# Fitting a minibinder to a *Triparma laevis* polymerase

How can a small protein grip both nonpolar side chains and exposed polar backbone? It must cover the first closely while offering hydrogen bonds to the second. That is the problem posed by a site of helices and loops on the RNA-directed RNA polymerase of *Triparma laevis*.

Target sequence, possibly a single domain: MGKKACRYAVNLVVVEIPEGVERIGDYAFDECINLNTVSFPTTLTYIVGGAFFCCSSLENVDLLHTNLQQLGDKAFVGCSKLKSMTIPDSIKTLGHNVFIDCSNLVPASIDISPWEDEDDEPPVDITSEVVAYLRDQQRIAAELTSKLTTDVTAPL

Starting binder, 67 residues with three helices: PETMLEAVRRFPERVRSGEELSEEEIKEIIREIARKGRREGYSNNIILIVLMALVQFIAKMQALQAQ

Predicted structure:
Amino acid sequence: MGKKACRYAVNLVVVEIPEGVERIGDYAFDECINLNTVSFPTTLTYIVGGAFFCCSSLENVDLLHTNLQQLGDKAFVGCSKLKSMTIPDSIKTLGHNVFIDCSNLVPASIDISPWEDEDDEPPVDITSEVVAYLRDQQRIAAELTSKLTTDVTAPL
Amino acid sequence: PETMLEAVRRFPERVRSGEELSEEEIKEIIREIARKGRREGYSNNIILIVLMALVQFIAKMQALQAQ
């Protein structure tokens, strides 16, 4: 997905990014203010800086099935309605200021405003311990959901 | 001393055992985890990712228990 490909596309509400796309380019959906739902391809590896800058109607982002390795600087700045985001265990690095003004992402986010990273900081490597935590949480959540659906046919 | 990742692992078991967490309790958990993460030198974005996973887990468990 090219740099600034859909910038200011106020008519976009739902976007399906085709399989085979490996990166969403710099500011690709910048100020797509009515974008509500994005379907991400399994081939996705990079979300580059500012890709969803001020996508103020985006509520849920599911990246779990992707091969995502990097979230770029400011990728979700101003996603003020974003309340749920799944991050896959392939993740390796984070840019800075990825979630500024994502006030609905964590209940106490307004209490963490002194946490803003400096704009000049390099991308941060995610440690294996954090990746293991993300993997465990995703596995436990999937196990509990699966038990609810499979226990109606309890084995002998 | 208890690490951030040790602290976050305490809450899945509490919720699985049926403990209901109030909004104020969740906020205190978030603050505790954030303090530990900063003490250990984690960046704010990494601390936030850890907190998102925790909060999403708590929300999912409470929804399943309320059905």

All structures and binding outcomes here are computed rather than measured. Each candidate adds mutations to the parent, the best binder so far, and is compared with it.

## A53I

Q: Does A53I improve complementarity with the target?

A: No, predicted binding worsens. In binder helix 3, A53 rests against target Y133. The variant has no reliable pose, but isoleucine may be too bulky for a space that suits a methyl group. The parent stays.

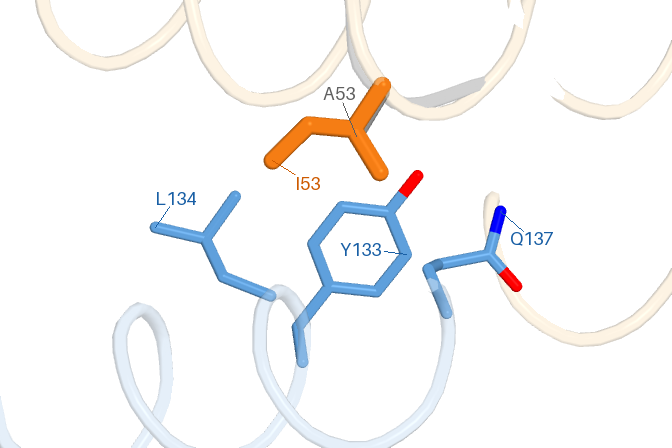
A53I overlaid on the parent's pose, with the old side chain gray, the new one orange and target Y133, L134 and Q137 blue. In every panel, a dashed line is a polar contact in that particular model; the discussion ignores those that don't recur across predictions.

## V50A

Q: Would A50 in place of V50 hurt how this binder sticks?

A: Yes, it is predicted to hurt. V50, in helix 3, lies against target Y133 and hydrogen-bonds to it through the backbone. The variant's placement is uncertain, though alanine probably covers too little of the ring. Valine is kept.

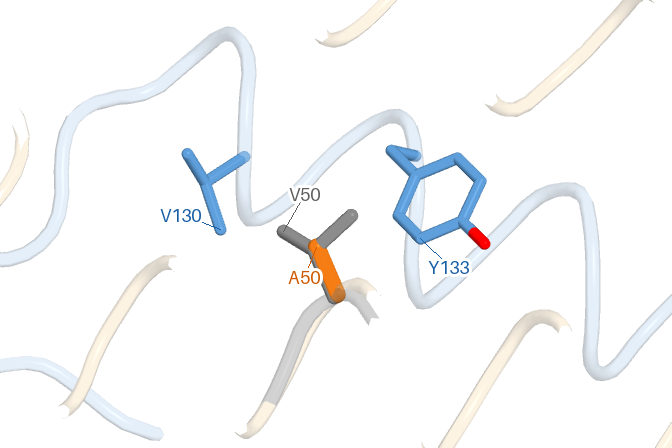
V50A overlaid on the parent's pose, beside target V130 and Y133.

## N45F

Q: Does N45F strengthen binding?

A: No, modelled binding gets weaker. Early in helix 3, N45 touches target V98 and hydrogen-bonds to D117 and the G95 backbone. Phenylalanine's side chain cannot make those bonds, which may explain why no dependable pose emerges. Asparagine stays.

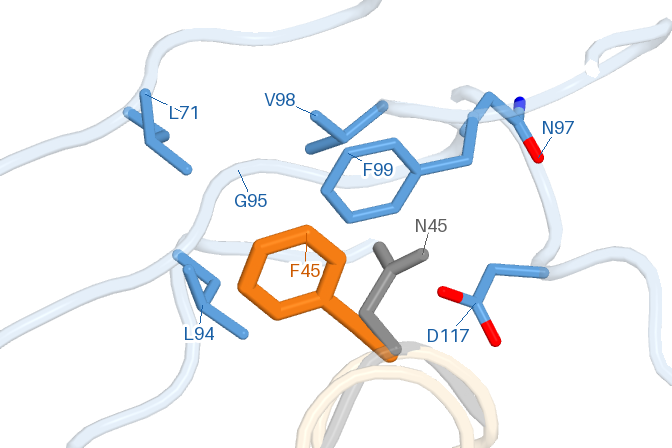
N45F overlaid on the parent's pose, near target G95, V98, F99 and D117.

## L5Y

Q: Does the L5Y variant retain less affinity than the parent?

A: Yes, it is expected to retain less. L5 in helix 1 nestles among target E129, V130 and Y133. A larger, more rigid tyrosine may fit poorly there, although its contacts remain unresolved. The mutation is dropped.

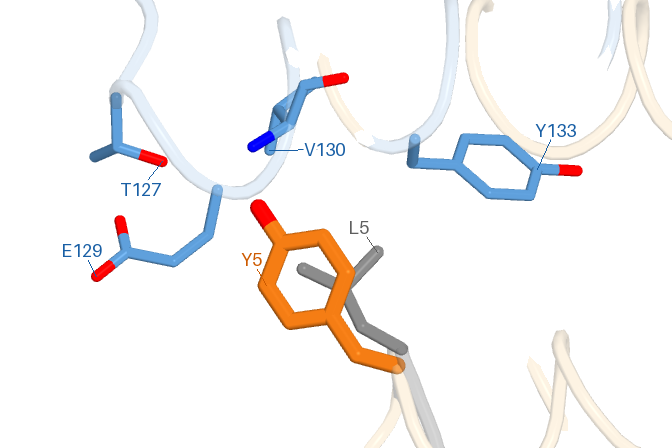
L5Y overlaid on the parent's pose, beside target E129, V130 and Y133.

## I30L, N45F and Q67L

Q: True or false: with I30L, N45F and Q67L, the binder no longer binds as well as the parent.

A: True, it is predicted to bind less well. I30 in helix 2 meets target V106, P107 and A108, while the terminal Q67 grazes target L148. The variant cannot be placed with confidence. N45F is a plausible culprit, having hurt alone, but the other effects are not separable. None is kept.

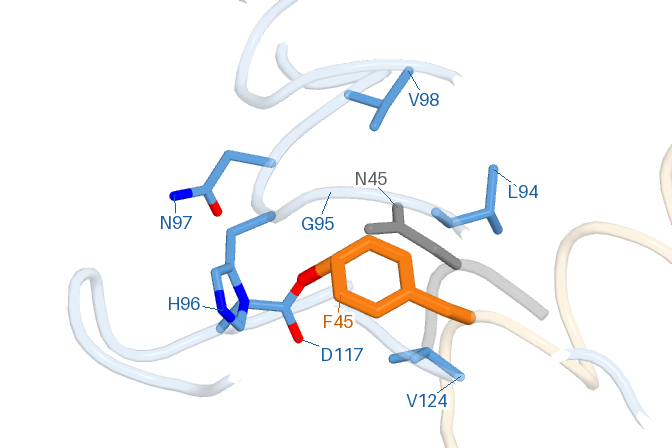
N45F near target G95, V98 and D117.

## V50L

Q: Would the V50L variant outcompete the parent for the target?

A: No, the prediction suggests it would lose. Leucine lengthens the side chain facing target Y133, and the pose becomes uncertain. Since alanine also fares worse, the position seems to prefer valine's size and branching. The parent stands.

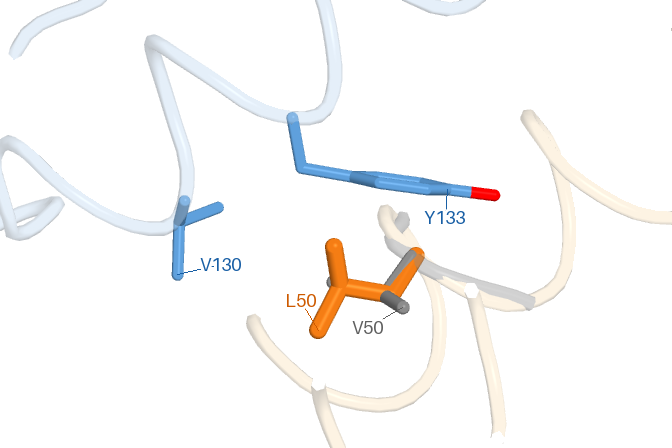
V50L beside target V130 and Y133.

## V8I and R38Q

Q: Do V8I and R38Q improve complementarity at the interface?

A: No, computed binding worsens. V8 in helix 1 touches target Y133, and R38 in helix 2 lies against target W115. Isoleucine might crowd one ring, or glutamine cover the other less well, but there is no trustworthy pose to consult. Both are discarded.

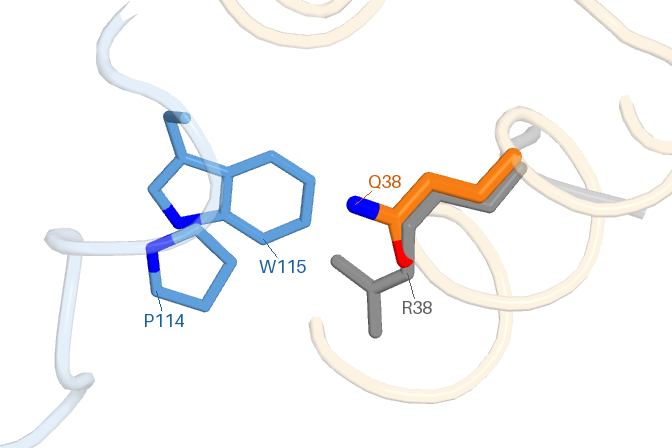
R38Q near target P114 and W115.

## S43Q, L48E and Q56K

Q: Would S43Q, L48E and Q56K hurt how the binder sticks?

A: Yes, they are predicted to hurt. The binder's loop residue S43 touches target V124. In helix 3, L48 meets target F99 and V106, and Q56 hydrogen-bonds to the target's M85 backbone. The new contacts are unclear; burying glutamate's negative charge is one possible cost. The parent stays.

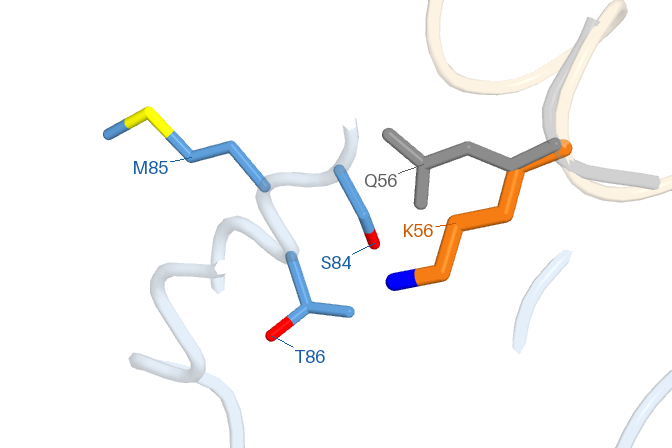
Q56K overlaid on the parent's pose, beside target S84, M85 and T86.

## L54K and V55Q

Q: Do L54K and V55Q strengthen binding?

A: No, predicted binding weakens. In helix 3, the L54 backbone hydrogen-bonds to target Y133, and V55 leans on target P107. Two polar replacements may disrupt nonpolar packing, though no firm pose shows how. Neither is retained.

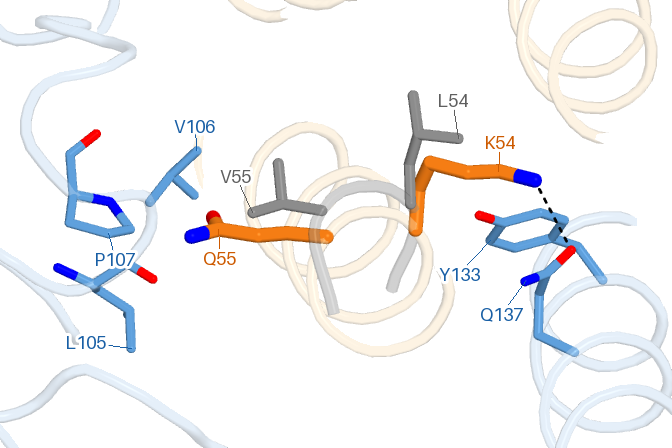
L54K and V55Q near target P107, Y133 and Q137.

## S43P, A53G and F57K

Q: Does the variant with S43P, A53G and F57K retain less affinity than the parent?

A: Yes, its computed affinity is lower. S43 and A53 touch target V124 and Y133 respectively, while F57 in helix 3 spans target Q137, I140 and L144. The variant's pose is unsettled. Proline may constrain the loop, glycine may loosen the helix, and lysine gives up an aromatic surface. All are dropped.

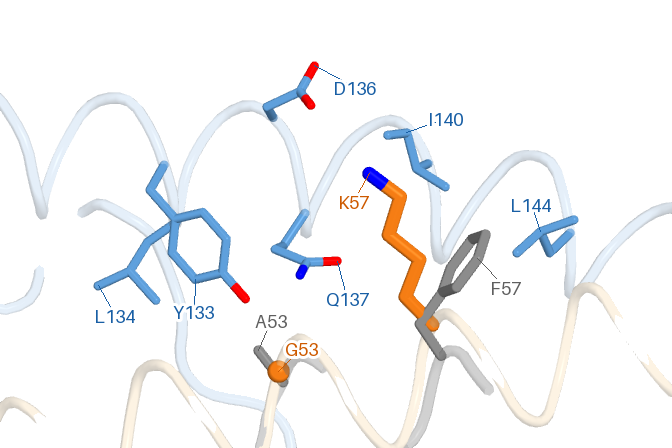
F57K and A53G near target Y133, Q137, I140 and L144.

## Q62R

Q: True or false: with Q62R, the binder no longer binds as well as the parent.

A: False; it is predicted to bind better. Neither glutamine nor arginine at this helix 3 position makes a lasting target contact. Elsewhere, binder R9 gains packing against target Y133, but the contacts do not clearly explain the improvement. This candidate becomes the parent.

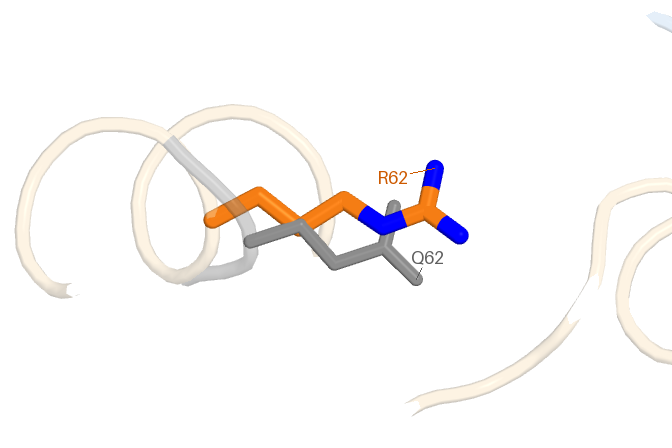
Q62R, with no target residue close enough to draw.

## L5H, N45V and F57K

Q: Would the variant with L5H, N45V and F57K outcompete the parent?

A: No, it is expected to lose by a wide margin. In the parent, L5 meets target E129, V130 and Y133, N45 bonds to the target's G95 backbone, and F57 covers target Q137 and I140. No convincing pose emerges. Making two nonpolar contacts polar while removing a hydrogen-bonding amide probably compounds the damage. The parent stands.

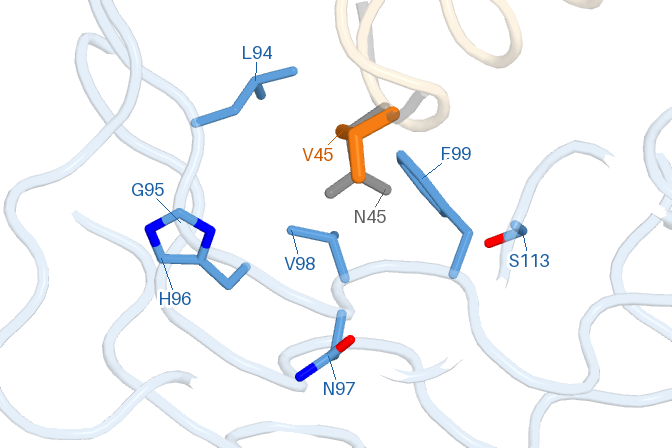
N45V overlaid on the parent's pose, near target G95, V98 and F99.

## R38K, I46V and K60I

Q: Do R38K, I46V and K60I improve complementarity?

A: Yes, modelled binding improves. R38 only brushes target I112 in this parent, and K38 has no steady partner. In helix 3, the smaller V46 keeps target V130 but loses I126. I60 keeps target A141 and trades a hydrogen bond to T145 for packing against L144, plausibly suiting that nonpolar helix face.

Elsewhere, binder N44 and N45 gain backbone hydrogen bonds to target E116, binder L64 reaches target K147, and binder Q56 loses its bond to target M85. No mutation can be credited alone, and all three enter the parent.

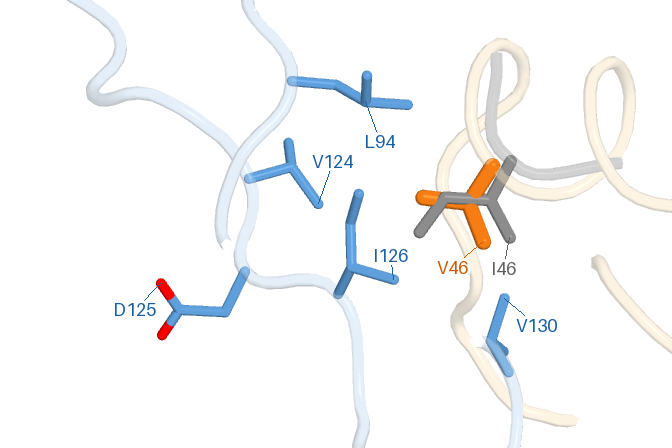
I46V near target V124, I126 and V130.

## I30L and L48K

Q: Would I30L and L48K hurt how the binder sticks?

A: No, they are actually predicted to help. L30 touches target P107 and I110, as I30 does. Position 48 exchanges packing against target F99 for a hydrogen bond to its backbone and contact with target I112. Lysine may suit this spot because its carbon chain can pack while its amine reaches a carbonyl.

In the binder's loop, G41 gains a backbone-to-backbone bond with target V124, Y42 meets that same residue, and S43 meets target P123. Binder L54 loses its bond to target Y133. Both mutations carry forward, their separate contributions unknown.

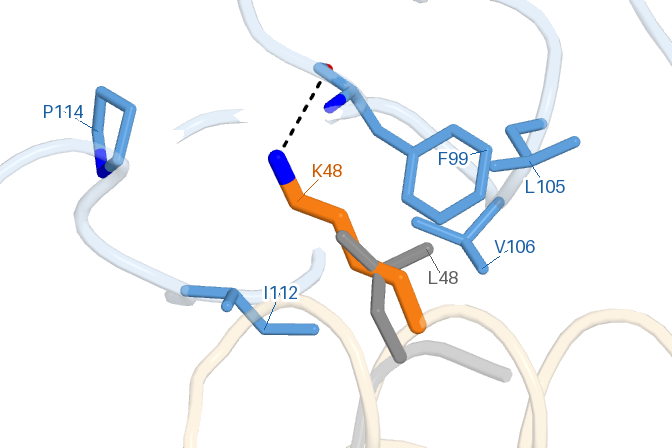
L48K near target F99, V106 and I112.

## S17R

Q: Does S17R strengthen binding?

A: No, predicted binding stays about the same. This helix 1 position makes no persistent target contact as serine or arginine, which fits the lack of effect. Serine stays.

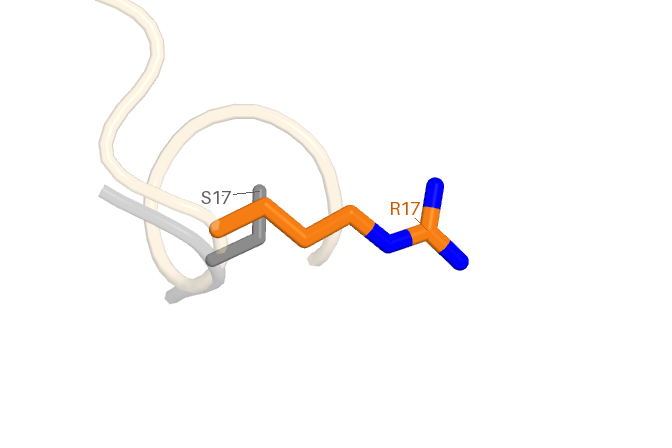
S17R, with no target residue close enough to draw.

## N45D, A53G and V55A

Q: Does the variant with N45D, A53G and V55A retain less affinity than the parent?

A: Yes, it is computed to retain less. N45 bonds to the target backbone at G95 and V98, whereas D45 does so at N97, V98 and F99. G53 gives up packing against target Y133 and Q137 for a backbone bond to Q137. V55 rests on target L156, but A55 only skims it and P107.

Binder L54 regains its bond to target Y133 and binder I58 meets target L156, while binder S43 and N44 lose packing against target P123 and E116. Lost packing may outweigh the added bonds. The parent stays.

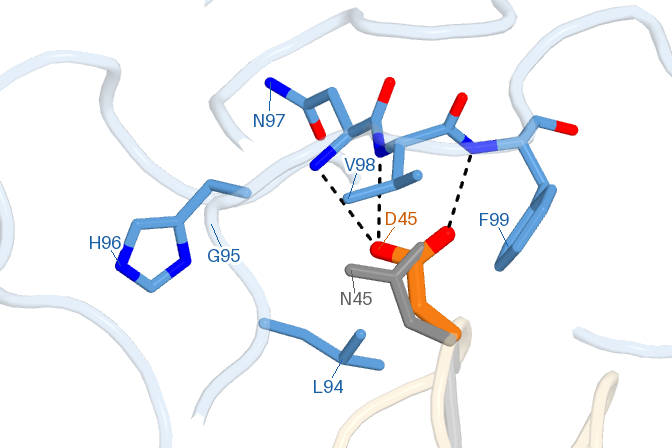
N45D near target G95, N97, V98 and F99.

## What this target wants

The best design carries I30L, R38K, I46V, L48K, K60I and Q62R. It is predicted to bind far better than the start, with a confidently modelled interface.

Final sequence: PETMLEAVRRFPERVRSGEELSEEEIKEILREIARKGKREGYSNNVIKIVLMALVQFIAIMRALQAQ

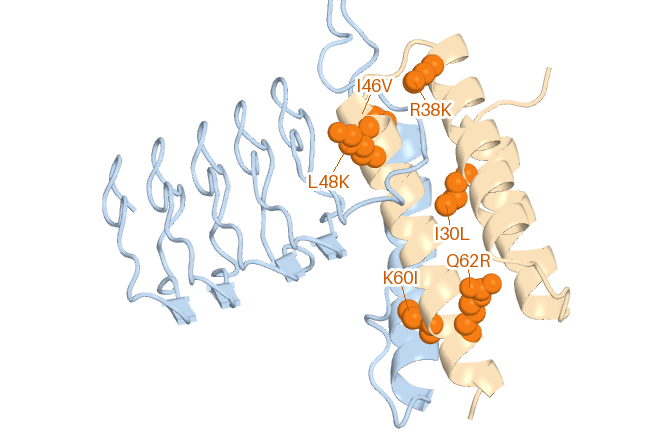
The final complex, with the target pale blue, the binder pale orange and side chains that differ from the start as orange spheres.

The predictions favor closely sized nonpolar side chains around target Y133: binder L5, V8, V50 and A53. Single mutations argue against enlarging positions 5 and 53, or resizing 50 either way. Further along helix 3, hydrophobic F57, I60, M61 and L64 surround target L144, while binder I49 and M52 cover target F99 and M85 respectively.

Against the target's loops, the predictions favor partners for exposed backbone: an amide at binder position 45, main-chain bonds from binder G41 and S43 to target V124, and plausibly lysine at binder position 48.

They disfavor a nonpolar residue at binder position 45. More tentatively, because these changes come only in groups, they argue against glutamate at 48, glycine at 53, and polar replacements at 54, 55 and 57.